# Editing an antibody Fv against acyl carrier protein

Target, acyl carrier protein from Eubacteriales: MLEKMKEILAEQLGCDADMITEETSFKDDLGADSLDLLEVIMALEDEYGIEMNTEDLSDLNTVGDVMNYLKESGIEI

Starting Fv, numbered sequentially along each chain: VH: QVQLQQWGAGLLKPSETLSLTCAVYGGSLSDARFSWIRQPPGKGLEWIGEINHSGSANYNPSLKSRVTMSVDTSKNQFSLKVSSVTAADTAVYFCARVAYGGVYKSVWGKGTTVTVSS VL: QSVLTQPPSASGTPGQRVSISCSGSSSNIGSKLVWWYQQLPGTAPKLLIFGNRKRPSGVPDRFSGSKSGTSASLAISGLRSEDEADYYCAAKDGKLKAWVFGTGTKVTVL

Predicted complex (target, then binder):
């Protein structure tokens, strides 16, 4: 789960999957803007077969935030 | 709640520089990207370029040599210049704000008609 | 240079379903998110769909979007007379480093 999520993040954001942790910030650590984040979220939705509320997208600042959202949606991380 | 007002000269002669400005009301420059899009009479939409609050811009490659965009954060405005205009630059020009974070929708200006005389 | 290809027109009667295709390439639709805009006569475009399939607040659920491969589709179910407009798809192109629009589709309600 975490390893697959890191692969998706690395592919979408053009970064090294091995450097990603739960504390990794999309904006501050990876330089991602909100369009980059939307692309990441859509890729994760496709991988895990879920649909995230558009209102929840603005609350996702770190990789850990995404992991928590997936857990709350019933995805085993 | 975010509104865009745009203005600029609507009638130009060939070789002049088109200059348009867009003011942002009810929103910050820092949470969005800002674009200019044009639509020739009876034709489709053409993206000209985008700019962020720090002044970093990307332009349509077919127009890049003639286009400059800028931002004035103190006035909450962004601007477009197109140099060396011809009749092919005749169009309605729209400014747009696209907020990517979360649920907020994009907002477009009402358009400015620019005519380049022959 | 690259544009997204749409049929020039589509039509239906009230209550029918109309679908609009948007054909691109691996550098745009195949790897990037698709956006759809509605342009009513004499007005600026309005965002209808973002992120391939998501609707902004205020857009009716009879509008839906999908994407497969290098193509995208907008569907209008329960067609209404107020849906008569021009519709444009858009995507970023990773090779051009630019946004590209579709050629546009005029929807007529018969």
């Amino acid at each position: 789960m975490l390893e697959k999520m890191k692969e998706i993040l690395a592919e979408q954001l053009g970064c090294d999957a091995d450097m990603i942790t739960e504390e990794t910030s999309f904006k501050d650590d990876l330089g991602a803007d909100s369009l980059d984040l939307l692309e990441v979220i859509m890729a994760l939705e496709d991988e895990y077969g879920i649909e995230m509320n558009t209102e929840d997208l603005s609350d996702l600042n770190t990789v850990g935030d995404v992991m928590n959202y997936l857990k709350e949606s019933g995805i085993e991380i | 709640q975010v509104q865009l007002q745009q203005w600029g000269a609507g009638l130009l002669k060939p070789s002049e520089t088109l200059s348009l400005t867009c003011a942002v009301y009810g929103g910050s420059l820092s949470d969005a990207r800002f674009s200019w899009i044009r639509q020739p009479p009876g034709k489709g939409l053409e993206w000209i370029g985008e700019i962020n609050h720090s002044g970093s811009a990307n332009y349509n490659p077919s127009l890049k040599s003639r286009v400059t965009m800028s931002v004035d954060t103190s006035k909450n405005q962004f601007s477009l210049k197109v140099s060396s205009v011809t009749a092919a630059d005749t169009a309605v020009y729209f400014c747009a704000r696209v907020a990517y974070g979360g649920v907020y929708k994009s907002v477009w200006g009402k358009g400015t008609t620019v005519t380049v005389s022959s | 240079q690259s544009v997204l290809t749409q049929p020039p027109s589509a039509s239906g009667t009230p209550g029918q379903r109309v679908s609009i295709s948007c054909s691109g390439s691996s550098s745009n639709i195949g790897s990037k998110l698709v956006w759809w805009y509605q342009q009513l006569p004499g007005t600026a475009p309005k965002l209808l769909i973002f992120g391939n399939r998501k609707r902004p607040s205020g857009v009716p659920d009879r509008f839906s979007g999908s994407k497969s491969g290098t193509s995208a589709s907008l569907a209008i179910s329960g067609l209404r007379s107020e849906d008569e407009a021009d519709y444009y798809c858009a995507a970023k192109d990773g090779k051009l480093k630019a946004w590209v629009f579709g050629t546009g589709t005029k929807v007529t309600v018969l």

Every structure and binding outcome here is a prediction, not a measurement.

## The CDR-H3 loop and its charged neighbours

Round 1. Do VH Val103 to Ile and VL Arg53 to Pro leave binding better or worse than the starting baseline?

Result: Far worse, as predicted. VL Arg53 lies against target Met42 and forms salt bridges with Glu45 and Asp46. The variant has no reliable pose. Proline removes the charge and constrains the backbone, which plausibly matters more than the mild VH edit.

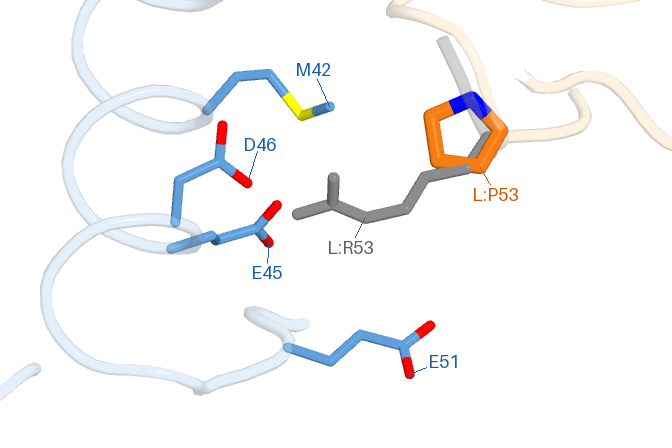
VL Arg53 to Pro near target Met42, Glu45 and Asp46, with the old side chain gray, the new orange and target residues blue. In every panel, a dashed line is a polar contact in that particular model; some don't hold up in repeat predictions, and the text doesn't count them.

Round 2. Is a variant with VH Arg33 to Ser, VH Tyr100 to Asp and VL Phe50 to Arg worth making for tighter binding?

Result: No, predicted binding is far worse. The original residues meet target Asp33 through a salt bridge, and Ser34, Leu35 and Leu38 through packing. The variant cannot be placed confidently, perhaps because it trades that salt bridge for charges beside leucines.

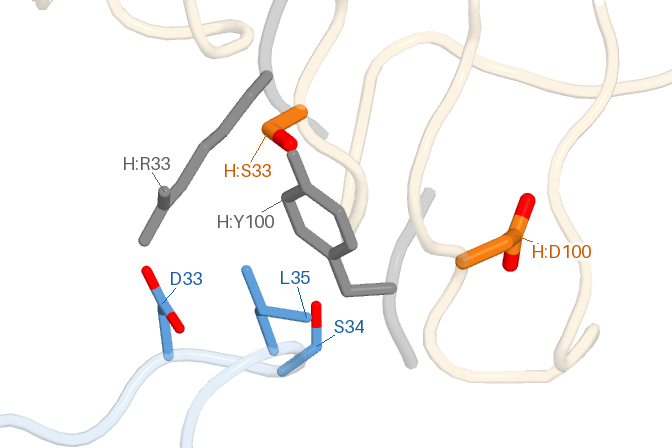
VH Tyr100 to Asp and Arg33 to Ser near target Asp33, Ser34 and Leu35.

Round 3. What is the likely effect of VH Arg33 to Met, VH Gly101 to Ser and VL Lys54 to Asn?

Result: A large predicted loss. VH Arg33 pairs with target Asp33, and VL Lys54 with target Glu45 and Glu51. Removing both positive charges may explain why no convincing pose emerges.

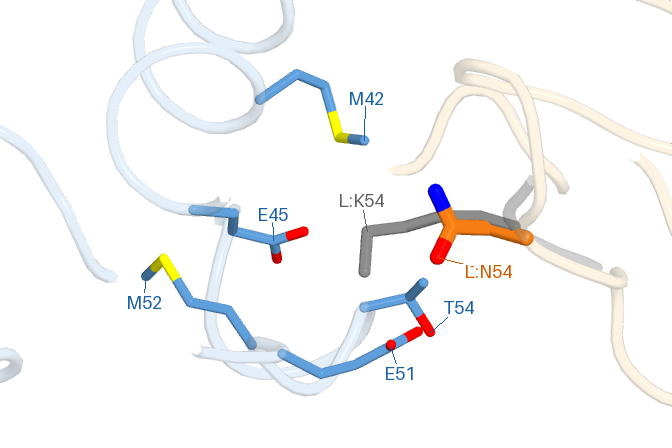
VL Lys54 to Asn, overlaid on the earlier pose, near target Met42, Glu45, Glu51 and Met52.

Round 4. Do VH Tyr100 to Gln and VH Gly101 to Ala help or hurt?

Result: They help predicted binding, and both enter the baseline. VH Gln100 gives up tyrosine's packing against target Ser34 and Leu35, while VH Ala101 grazes target Ser58. The benefit may be indirect: VH Tyr104 gains a hydrogen bond to the target's Ser34 backbone and contact with Leu57, and VH Asp31 pairs with target Lys27.

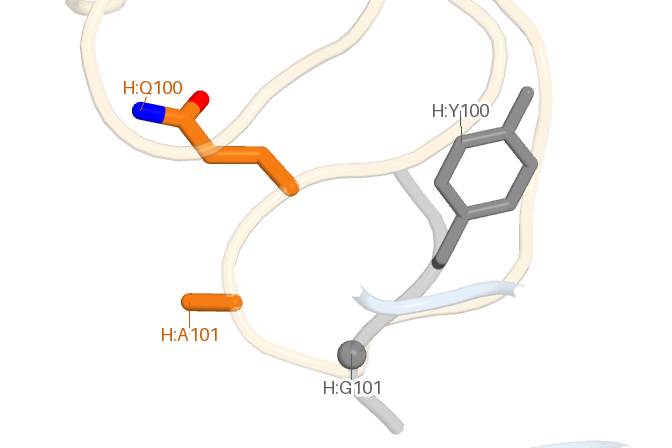
VH Tyr100 to Gln and Gly101 to Ala, with the old binder overlaid on the new pose and no target residue close enough to draw.

Round 5. Are VH Asp31 to Ala and VL Trp99 to Met worth making?

Result: No, binding is expected to be far worse. The edits remove the acid paired with target Lys27 and the ring resting on target Leu35. Either could account for the uncertain pose.

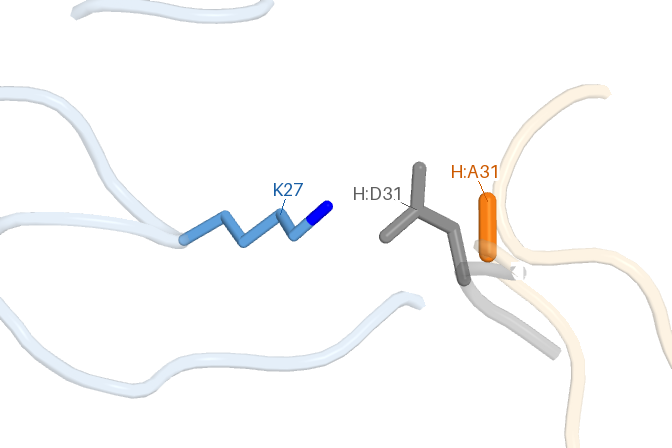
VH Asp31 to Ala, overlaid on the earlier pose, near target Lys27.

## Around target Leu38, Glu39 and Met42

Round 6. What is the likely effect of VH Val103 to Glu, VL Lys32 to Tyr and VL Leu33 to Asn?

Result: A predicted gain, and all three carry forward. VL Tyr32 packs against target Glu39, which lysine only brushed. VL Asn33 hydrogen-bonds to that glutamate through backbone and side chain, the latter impossible for leucine. These gains may outweigh placing VH Glu103 near the like-charged target Glu55 and losing the bridge to target Lys27.

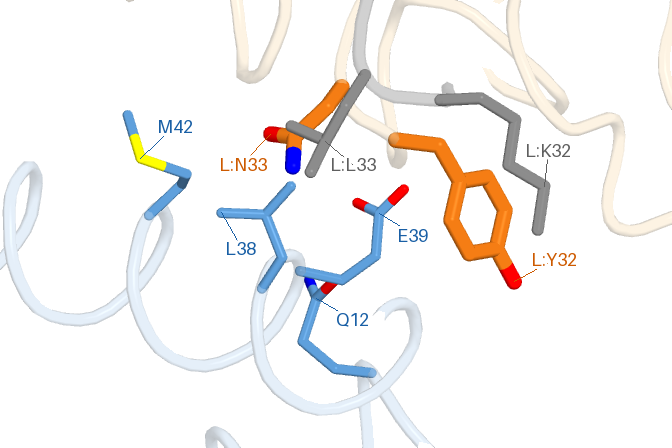
VL Leu33 to Asn and Lys32 to Tyr near target Gln12, Leu38, Glu39 and Met42.

Round 7. Do VL Asn33 to Leu and VL Gly51 to Val improve or weaken binding?

Result: They greatly weaken predicted binding. Leucine cannot keep the side-chain hydrogen bond to target Glu39, and valine may crowd target Met42. Without a dependable pose, both explanations are tentative.

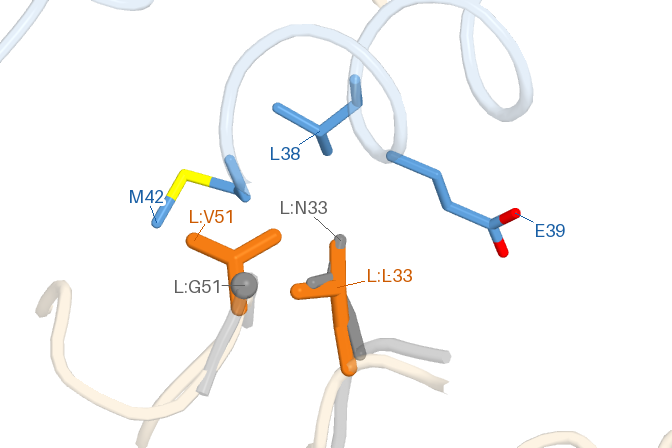
VL Asn33 to Leu and Gly51 to Val near target Leu38, Glu39 and Met42.

Round 8. Are VH Asp31 to Glu, VH Tyr104 to Arg and VL Arg53 to Phe worth pursuing?

Result: No, modelled binding is far worse. VH Tyr104 sits against target Leu35, Leu38 and Leu57, probably a poor home for arginine's charge. Phenylalanine also cannot replace the salt bridges to target Glu45 and Asp46. The variant's placement is unresolved.

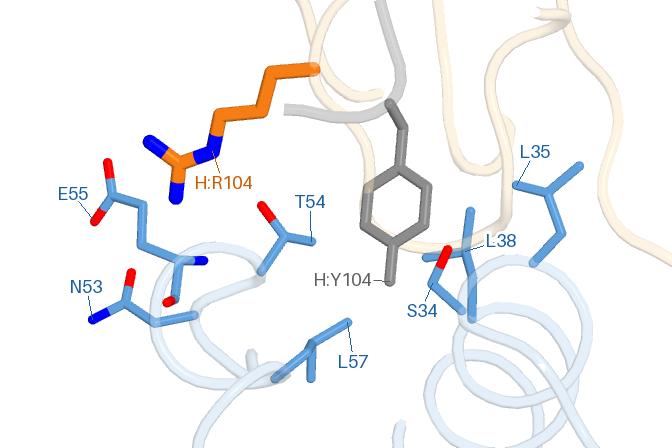
VH Tyr104 to Arg, overlaid on the earlier pose, near target Ser34, Leu35, Leu38 and Leu57.

Round 9. What should we expect from VH Tyr104 to Phe and VL Lys54 to Leu?

Result: A predicted loss. VH Phe104 keeps most packing but loses target Leu57 and, lacking a hydroxyl, the Ser34 backbone bond. VL Leu54 still touches target Met42 but gives up the Glu45 salt bridge and Met52 backbone bond. Packing alone seems an inadequate substitute.

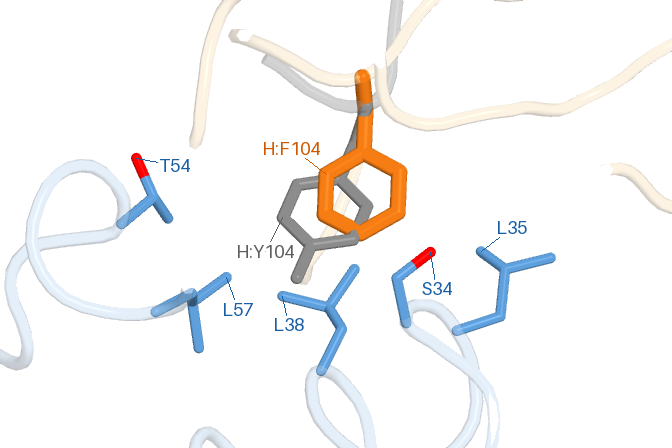
VH Tyr104 to Phe near target Ser34, Leu35, Leu38 and Leu57.

Round 10. Is binding better or worse with VL Tyr32 to Asn, VL Phe50 to Thr and VL Arg53 to Tyr?

Result: Far worse in the prediction. The edits remove rings lying against target Glu39, Leu38 and Thr54, along with the charge facing Glu45 and Asp46. No trustworthy pose shows which loss matters most.

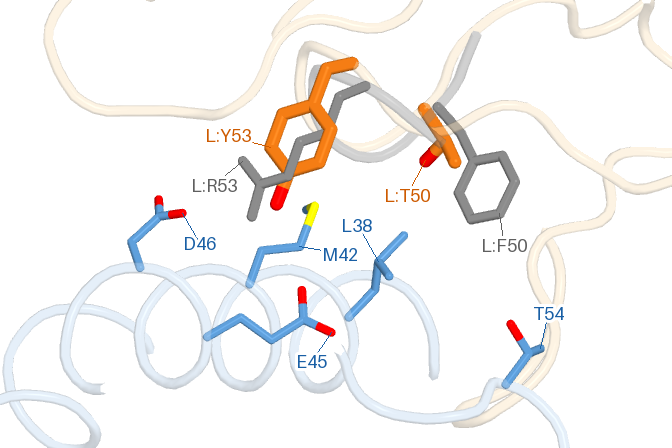
VL Arg53 to Tyr and Phe50 to Thr near target Leu38, Met42, Glu45, Asp46 and Thr54.

Round 11. Is a variant with VH Ala101 to Gly and VL Gly51 to Val worth synthesizing?

Result: No, predicted binding falls sharply. Contacts explain little: VH Ala101 has no steady partner, VL Gly51 only skims target Met42, and the new pose is uncertain. Valine also appears in round 7, suggesting that VL position 51 needs glycine's size or flexibility.

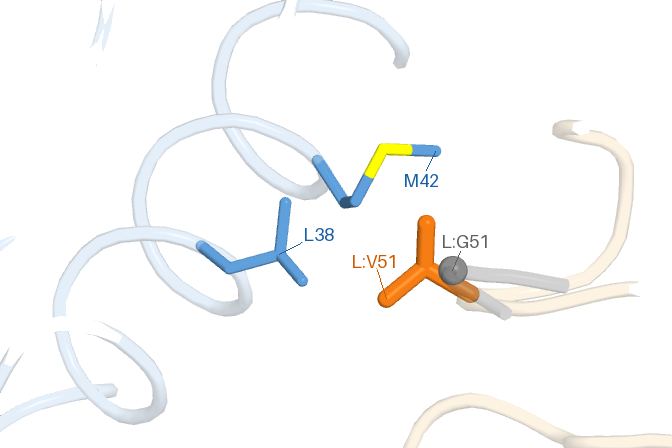
VL Gly51 to Val near target Leu38 and Met42.

Round 12. What is the likely effect of VL Asn33 to Asp and VL Lys54 to Arg?

Result: A predicted loss. VL Arg54 preserves lysine's contacts with target Met42, Glu45 and Met52. VL Asp33 keeps its backbone bond to target Glu39 but replaces the side-chain bond with a like charge, making it the likelier cause.

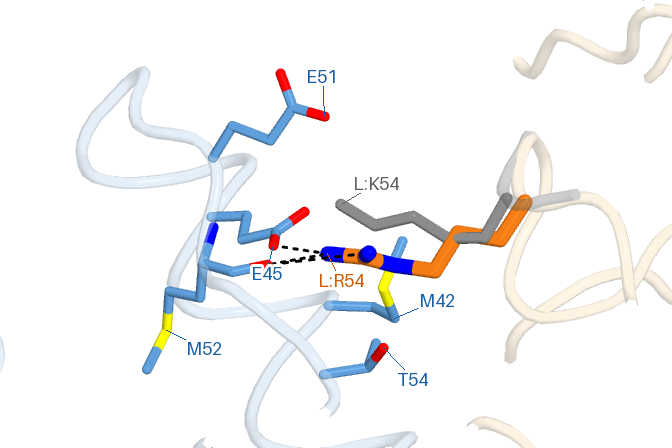
VL Lys54 to Arg near target Met42, Glu45, Met52 and Thr54.

## Around target Ser34 and the adjoining rim

Round 13. Do VH Gln100 to Ser and VL Lys92 to Gln leave binding better or worse?

Result: Better in the prediction, and both join the baseline. VL Gln92 hydrogen-bonds to target Glu39, whereas lysine hardly reached target Asp36. VH Ser100 sheds glutamine's contacts with target Thr54, Leu57 and Ser58 and only brushes Ser34. The new bond may drive the gain, though neither edit is tested alone.

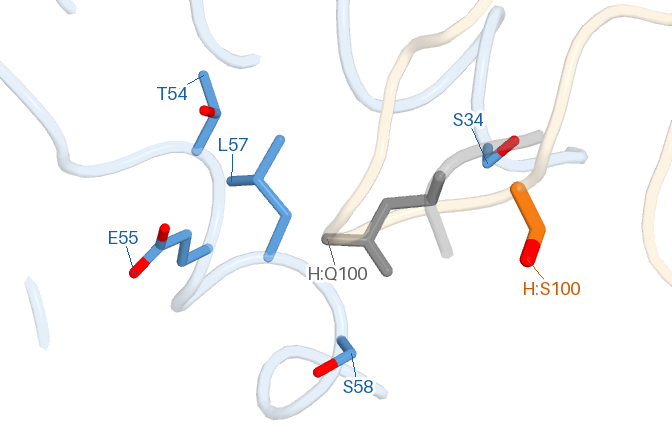
VH Gln100 to Ser near target Ser34, Thr54, Leu57 and Ser58.

Round 14. Are VH Gly102 to Met, VH Tyr104 to Arg and VL Gly51 to Asp worth making?

Result: No, computed binding is far worse. Arginine again replaces the ring among the target's leucines, while larger residues replace glycines near target Thr54 and Met42. Misplaced charge or crowding could explain the lack of a credible pose.

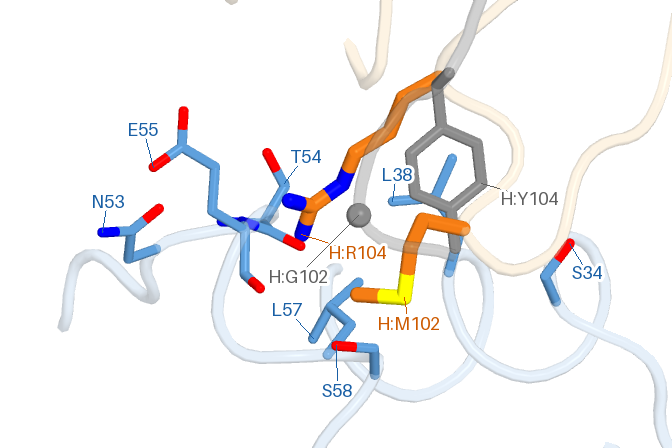
VH Tyr104 to Arg and Gly102 to Met, overlaid on the earlier pose, near target Ser34, Leu38, Thr54 and Leu57.

Round 15. What should we expect from VL Ser31 to Lys, VL Gln92 to Glu and VL Trp99 to Tyr?

Result: A large predicted loss. VL Lys31 reaches target Glu11 and Gln12, but VL Glu92 loses the bond to target Glu39, possibly through repulsion. VL Tyr99 finds no lasting contact, and VH Tyr104 loses its packing against target Leu57.

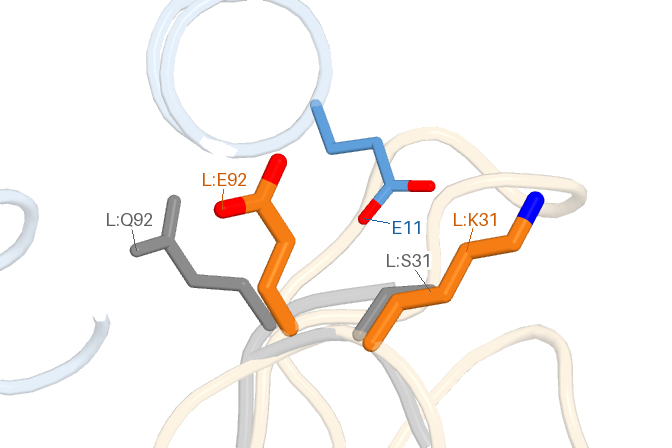
VL Ser31 to Lys and Gln92 to Glu, with target Glu11 and the old binder overlaid on the new pose.

Round 16. Do VH Arg33 to Phe and VL Ser31 to His help or hurt?

Result: They hurt predicted binding badly. VH Phe33 still touches target Leu35 but loses the salt bridges to Asp33 and Asp36, probably the main cost. VL His31 makes only glancing contact, and VL Gln92 loses its hydrogen bond. A regained bridge from VH Asp31 to target Lys27 does not compensate.

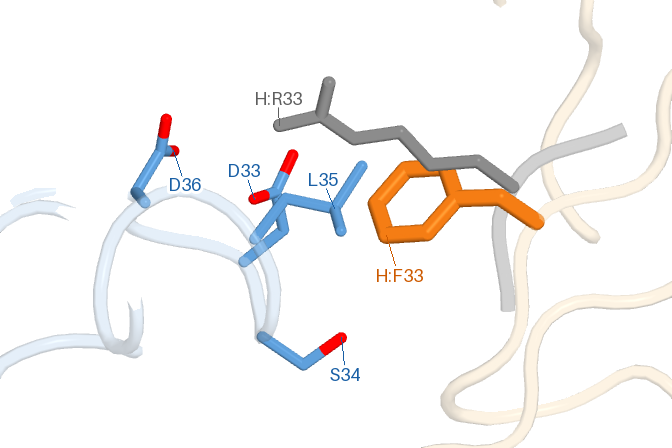
VH Arg33 to Phe near target Asp33, Ser34, Leu35 and Asp36.

## The whole interface

The best design comes from round 13: VH: QVQLQQWGAGLLKPSETLSLTCAVYGGSLSDARFSWIRQPPGKGLEWIGEINHSGSANYNPSLKSRVTMSVDTSKNQFSLKVSSVTAADTAVYFCARVASAGEYKSVWGKGTTVTVSS VL: QSVLTQPPSASGTPGQRVSISCSGSSSNIGSYNVWWYQQLPGTAPKLLIFGNRKRPSGVPDRFSGSKSGTSASLAISGLRSEDEADYYCAAQDGKLKAWVFGTGTKVTVL

It carries VH Ser100, Ala101 and Glu103 with VL Tyr32, Asn33 and Gln92. It is predicted to bind far better than the start, with moderate confidence in the interface.

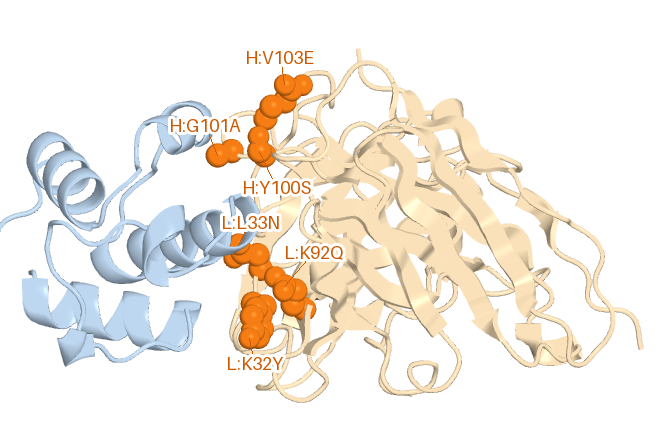
The final complex, with the target pale blue, the binder pale orange and side chains that differ from the start as orange spheres.

Because edits always come in groups, individual preferences are inferences. The predictions favor positive charges facing the target's acidic patches: VH Arg33 at target Asp33 and Asp36, and VL Arg53 and Lys54 around target Glu45 and Asp46. Against the target's leucines they favor the aromatic VL Phe50 and VH Tyr104, with tyrosine's hydroxyl available to the target's Ser34 backbone. Target Glu39 appears best served by neutral partners, with VL Asn33 and Gln92 supplying hydrogen bonds and VL Tyr32 packing alongside.

The predictions argue against removing those positive charges, putting acids beside target Glu39, placing charge among the target's leucines, or enlarging VL Gly51.